# Designing a nanobody against a SelB C-terminal domain-containing protein

The target is a SelB C-terminal domain-containing protein from Micrococcales: HDPASAGLGPAEAGVAAVEDKLRVSPFVAPESRELDALGLGSTELAAAARLGRLLRLPDEVVLLPDAPARAMRVLAALEQPFTLSQARQALGTTRRVAVPLLEHLDARGWTRRVDGSLRHVVR

The starting nanobody, numbered sequentially along its chain, is: DVQLVESGGGLVQPGGSLRLSCAASGRTFSTFYTGWFRQAPGKAREFVVAISRFGDTDDAVSLEGRFTISRDNAKNTVYLQINSLRPEDTAVYYCASPRPGDPPPPGREDGYAYWGQGTLVTVSS

In silico complex, binder last:
Amino acid sequence: HDPASAGLGPAEAGVAAVEDKLRVSPFVAPESRELDALGLGSTELAAAARLGRLLRLPDEVVLLPDAPARAMRVLAALEQPFTLSQARQALGTTRRVAVPLLEHLDARGWTRRVDGSLRHVVR
Amino acid sequence: DVQLVESGGGLVQPGGSLRLSCAASGRTFSTFYTGWFRQAPGKAREFVVAISRFGDTDDAVSLEGRFTISRDNAKNTVYLQINSLRPEDTAVYYCASPRPGDPPPPGREDGYAYWGQGTLVTVSS
């Protein structure tokens, strides 16, 4: 079987709408109610993630799969180390999105905590 | 899984142009982020340019726009057009892709799961 060829069926329009929004504003994740209105529950989002269309982060945060890489370009331009607030402002986003995104970067080894509230980009 | 095969390398004169191809076999190539790297003799491999599944590109700053990347999803192929070739462009050129849905920062080689064997470009002075 081929997960990439399975398609999204009824969820396709909702996923495409999320992709379109995130192409314009990569770090402005749709709210849970927006996802619900588009028919995108947990099952649909899991399918989209398996196909490499969307990235799921904790707390119902949904971004494009390249958002972590885009974030790294933004964060690398900051004075090192940087705070959560500096990252949030540079990314043009909210704490709801920035926290799980930064934790994702930490887990990937692309950023590292150096003093509780501070992070460095890992070269 | 994905297999990548580069082609189009060869001997060219300074100032010339060359088009490299990266043909992919396997699933979900249309969703892959694809990058080009190069390694000159005696040097570390360096990032050249990458393209997203939507056609958005990321270039190394030092290339001065001489490298143009494009994709043909119907043929599962990414192209690298190299213009105004210089002797310092002599290198083995590799294409690479991350796992589906997992694009890395452009210059971070450890984020690329699939690599081609390379194609040699030689610019004779």

All structures and outcomes here are a model's predictions, plausible but not confirmed by experiment.

Trial 1. F54L/D102E changes two of the binder's contact residues. F54, in CDR2, rests against the target's R23 and L64, while D102, in CDR3, forms a salt bridge with the target's R108. The pair is predicted to be harmful, and the model cannot place the binder reliably. Both substitutions keep their general chemistry, so size or reach may be the problem, though either could be responsible. The starting design remains the parent sequence, the one that further mutations build on.

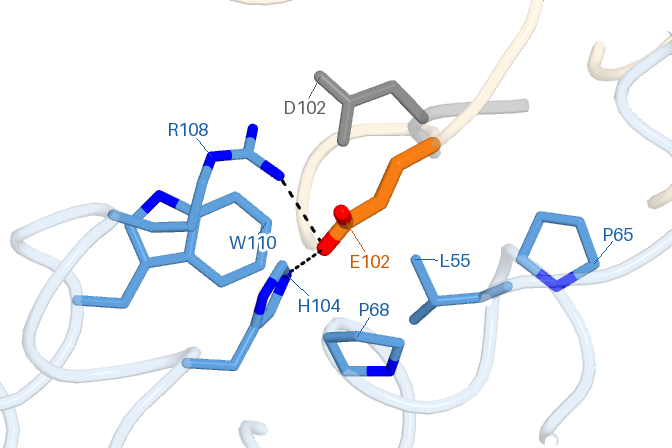
D102E near the target's P65, P68, H104 and R108, with the old side chain in gray, the new one in orange and target residues in blue. Here and below, any dashes link polar atoms that lie close in one sampled model; the text goes by what most predictions agree on, which may be fewer bonds.

Trial 2. F32L/P100L puts leucines in CDR1 and CDR3, replacing residues that have no consistent contact with the target. This is predicted to be helpful. L32 still makes no lasting contact, but L100 lies against the target's L51 and G52, where a helix gives way to a loop. That added nonpolar contact is a plausible reason, although F32L could also contribute by reshaping CDR1. Both mutations join the parent sequence.

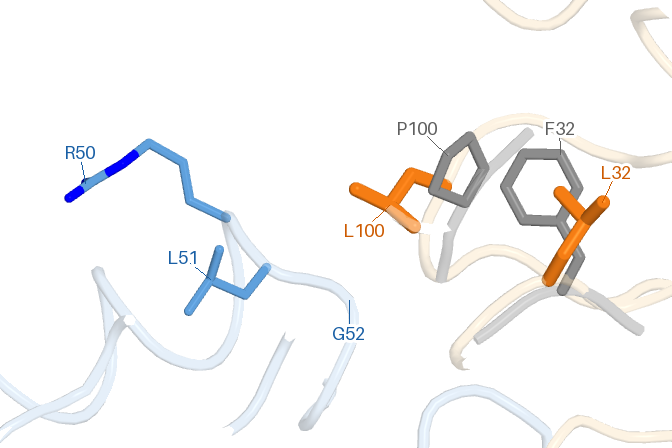
P100L and F32L, shown with the target's R50, L51 and G52.

Trial 3. S30I/F54L combines a change at CDR1's S30, which does not regularly touch the target, with a smaller side chain where F54 meets the target's R23 and L64. The result is predicted to be very harmful, with no dependable binding arrangement. Losing the ring may weaken the CDR2 contact, but this trial cannot separate that from the effect of I30. Neither mutation is kept.

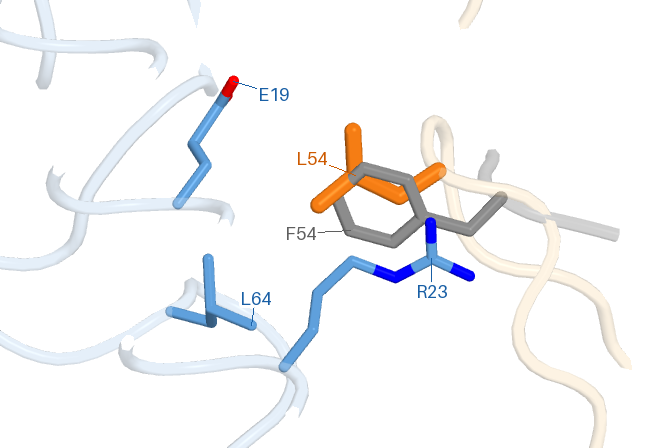
F54L beside the target's E19, R23 and L64.

Trial 4. F54R/D110L puts a positive charge in place of the ring that touches the target's R23 and L64, and removes a negative one from CDR3, where D110 grazes the target's W110. Together they are predicted to be strongly harmful, leaving the binder's position uncertain. R54 might be repelled by the target's R23, and L110 might disturb CDR3. The parent sequence stands.

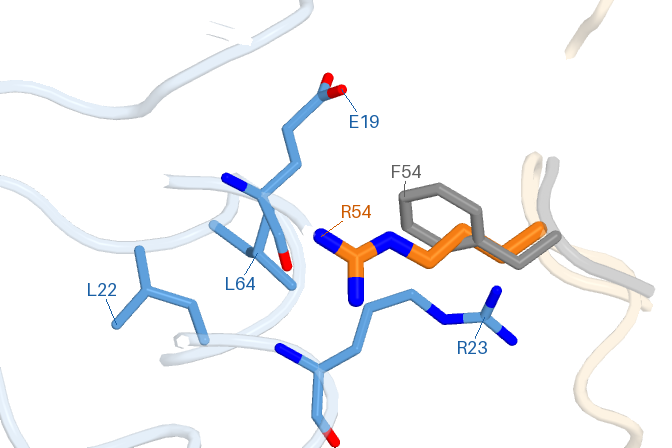
F54R laid onto the parent's pose, with the target's E19, L22, R23 and L64.

Trial 5. F54Y/L100M adds a hydroxyl to the ring next to the target's R23 and L64, and swaps the leucine on the target's L51 and G52 for a more flexible methionine. These modest changes are predicted to be very harmful, and the pair is dropped. No reliable complex emerges, so there are no new contacts to explain why.

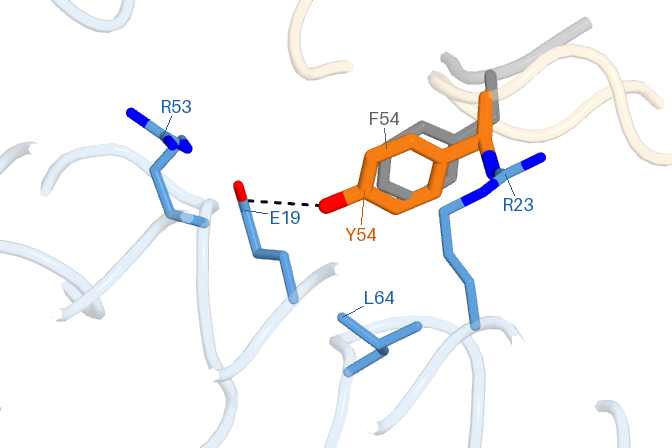
F54Y among the target's E19, R23, R53 and L64.

Trial 6. R53Y/P103N alters CDR2 and CDR3. The binder's R53 forms a salt bridge with the target's E19. It also lies against the target's own R53, despite their like charges, and hydrogen bonds to that residue's backbone. The binder's P103 sits on the target's P65 and D66. The combination is predicted to be severely harmful, and the model finds no convincing fit. Tyrosine gives up the salt bridge and asparagine gives up proline's rigidity, either of which could matter. Both are discarded.

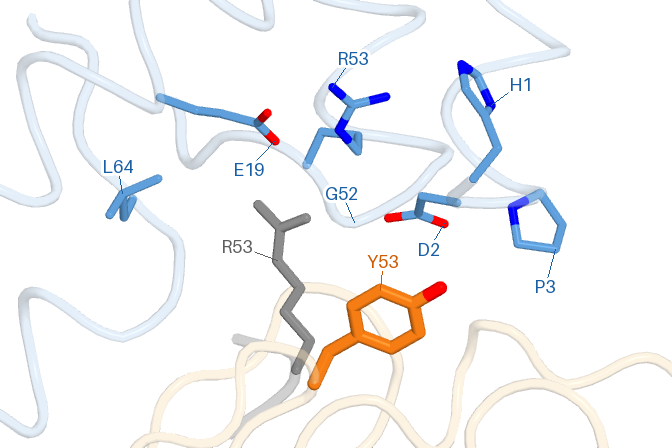
R53Y laid onto the parent's pose, near the target's D2, E19, G52 and R53.

Trial 7. D110Y alone replaces the CDR3 aspartate that brushes the target's W110. It is predicted to be highly harmful and is not kept. Y110 makes no stable contact, and the binder's P104 and R108 both lose their packing against W110. The aspartate may help hold CDR3 in shape, which would also fit the result with D110L in trial 4.

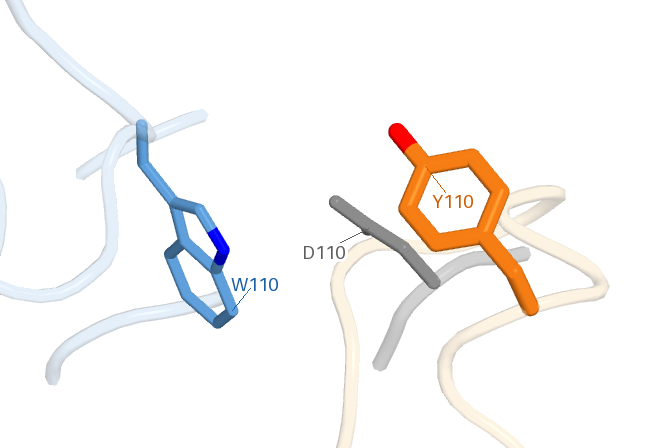
D110Y and the target's W110.

Trial 8. S30M/P103R lengthens a CDR1 residue with no regular target contact and replaces the proline lying on the target's P65 and D66. The model predicts this to be very harmful and cannot settle on a placement. Although arginine could in principle pair with D66, both replacements of P103 so far accompany large losses, hinting that its compact, rigid ring matters. Neither was tested alone. The parent sequence is unchanged.

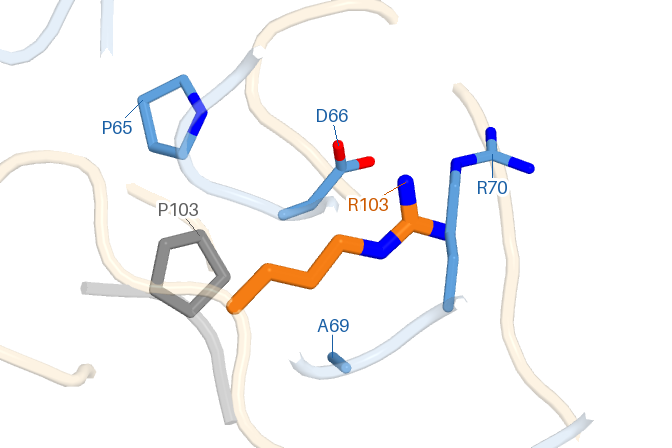
P103R laid onto the parent's pose, with the target's P65, D66, A69 and R70.

Trial 9. S30I now appears by itself, replacing the CDR1 serine that has no persistent target contact. It is predicted to be harmless, with no real gain, and is left out. I30 just reaches the target's A4, while the binder's R53 loses its hydrogen bond to the backbone of the target's R53. The loss in trial 3 therefore probably came from F54L or from the combination.

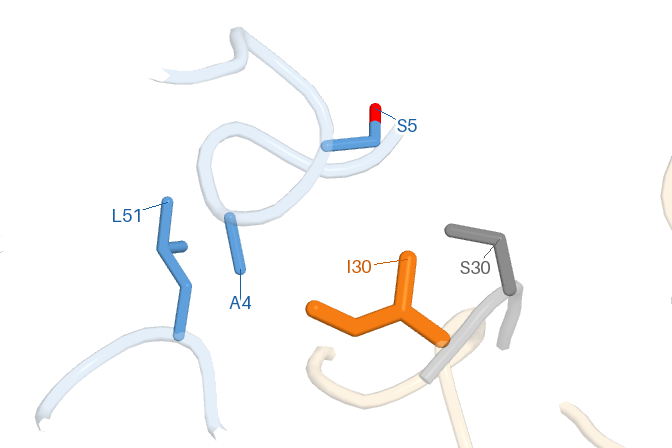
S30I near the target's A4, S5 and L51, with the old binder laid onto the new pose.

Trial 10. F54L/D102E repeats trial 1 on a parent sequence that now carries F32L/P100L. As before, F54 touches the target's R23 and L64, and D102 pairs with the target's R108. This time the pair is predicted to be helpful, and both mutations are carried forward. L54 keeps the old contacts, adds the target's E19 and hydrogen bonds to R23 through its backbone. E102 keeps the salt bridge, hydrogen bonds to the target's H104 and lies against its P65 and P68, probably thanks to glutamate's extra reach. Elsewhere, the binder's L100 leaves L51 and G52, and its R53 loses the backbone hydrogen bond, suggesting a shift in position. Context evidently matters: this pair seems to need one or both of the earlier mutations, and L54 may in turn depend on E102.

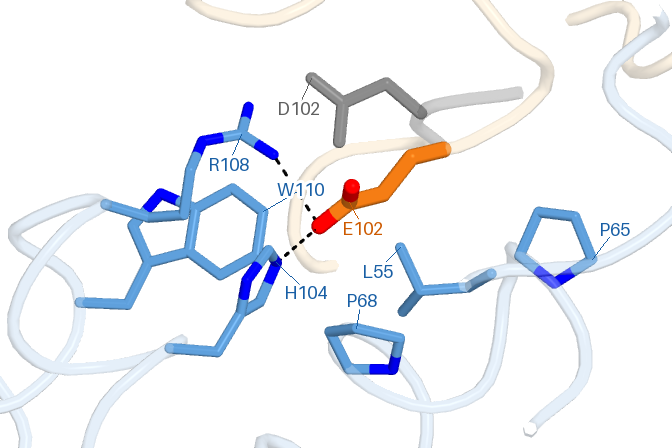
D102E with the target's P65, P68, H104 and R108.

Trial 11. E102F/P105F brings two aromatic rings into CDR3. E102 engages the target's P65, P68, H104 and R108, while P105 nestles against its M72 and W110. The pair is predicted to be very harmful, and no trustworthy arrangement remains. Phenylalanine cannot supply E102's salt bridge or hydrogen bond, and it may be too bulky for the proline's place. The parent sequence stays.

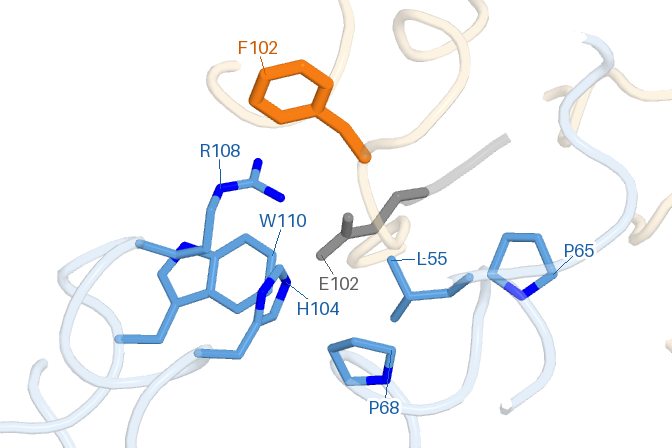
E102F laid onto the parent's pose, near the target's P65, P68, H104 and R108.

Trial 12. D58Y/E102Y replaces two of the binder's acids: D58 in CDR2, paired with the target's R73, and E102, whose partners include the target's H104 and R108. This too is predicted to be strongly harmful, with the binder's placement unresolved, and it is set aside. Tyrosine can hydrogen bond, but it lacks the negative charge that probably suits these helix-borne arginines.

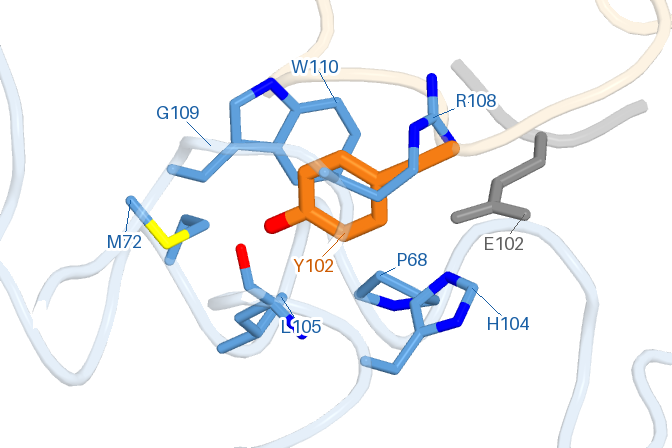
E102Y laid onto the parent's pose, with the target's P68, H104, R108 and W110.

Trial 13. S52T/G55V enlarges two small CDR2 residues. S52 only skims the target's D66, and G55 lightly touches its R23. These mutations are predicted to be very harmful, and the model loses any clear fit. Branched side chains may crowd the loop, and valine cannot adopt many of the backbone angles open to glycine. Neither is retained.

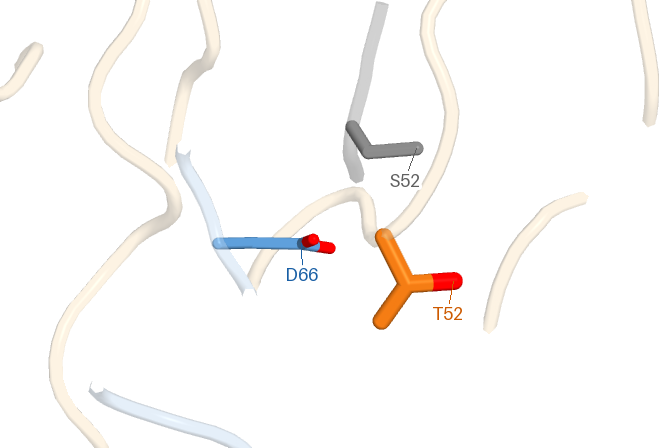
S52T laid onto the parent's pose beside the target's D66.

Trial 14. R27G/E102I removes a CDR1 side chain with no sustained target contact and makes position 102 nonpolar, where glutamate bonds to the target's H104 and R108. The outcome is predicted to be severely harmful, again without a reliable complex, so the parent sequence holds. Every uncharged replacement of E102 has come with a large loss. That points to the acid's importance, although each had a companion mutation.

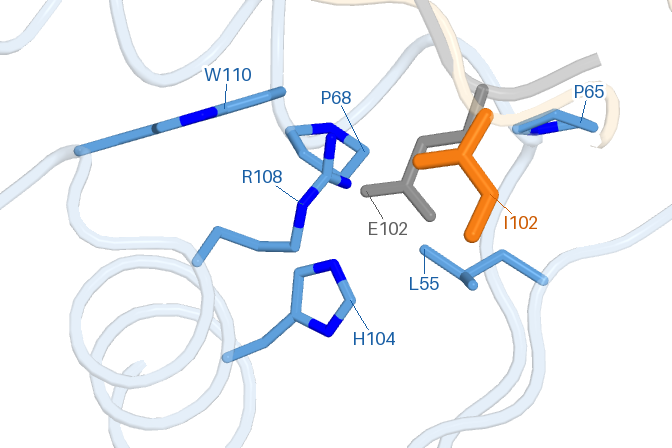
E102I near the target's P65, P68, H104 and R108.

Trial 15. R53H changes the CDR2 arginine that forms salt bridges with the target's D2 and E19 while lying against the target's positively charged R53. It is predicted to be helpful and is kept. H53 hydrogen bonds to E19 and still rests on the target's R53, though the salt bridges are gone and the binder's E102 no longer touches P65. A mostly neutral histidine probably relieves the repulsion while preserving a polar link to E19. Tyrosine also removed the charge in trial 6, but it is larger and came with P103N on an earlier parent.

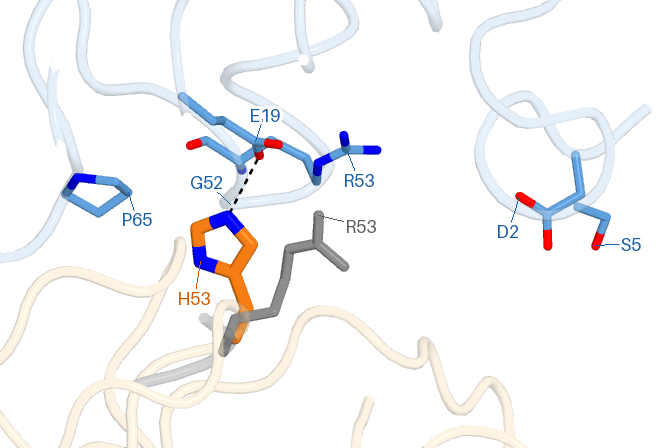
R53H among the target's D2, E19, G52 and R53.

The best design carries F32L/R53H/F54L/P100L/D102E. It is predicted to be a large improvement on the start, with a confidently modelled interface: DVQLVESGGGLVQPGGSLRLSCAASGRTFSTLYTGWFRQAPGKAREFVVAISHLGDTDDAVSLEGRFTISRDNAKNTVYLQINSLRPEDTAVYYCASPRLGEPPPPGREDGYAYWGQGTLVTVSS

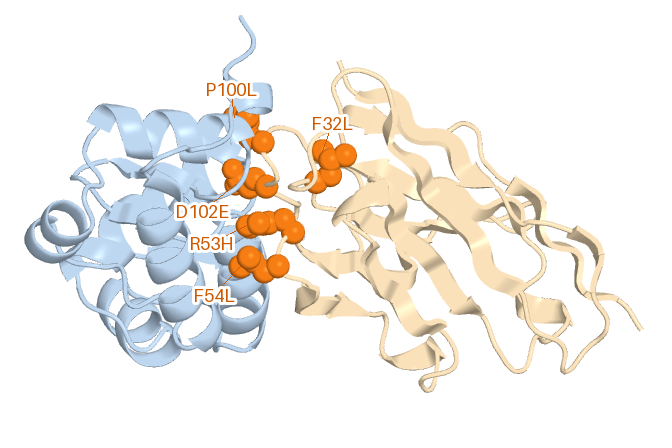
The final complex, with the target in pale blue, the binder in pale orange and the side chains that differ from the start as orange spheres.

The predictions favor a binder that meets this target's arginines with acids: D56 for the target's R23, D58 for R73, and E102 for R108 and H104. Beside the target's own R53, they prefer histidine to arginine at binder position 53, keeping a hydrogen bond to E19 without the like charge.

Compact side chains supply most of the remaining contact. The binder's L54 covers the target's E19, R23 and L64, though it is favored only alongside E102 and the leucines at 32 and 100. L100 ends up against the target's R50, and the binder's T31 touches L51 and R53. The CDR3 prolines P103, P105 and P106 lie on the target's D66, M72 and W110, and R73, respectively, while the binder's R108 hydrogen bonds to the backbone of the target's V122.

The predictions argue against tyrosine at binder position 110. On the less certain evidence of paired mutations, they also disfavor removing the acids at 58 and 102, replacing P103 or P105, enlarging S52 and G55, and putting arginine or tyrosine at 54.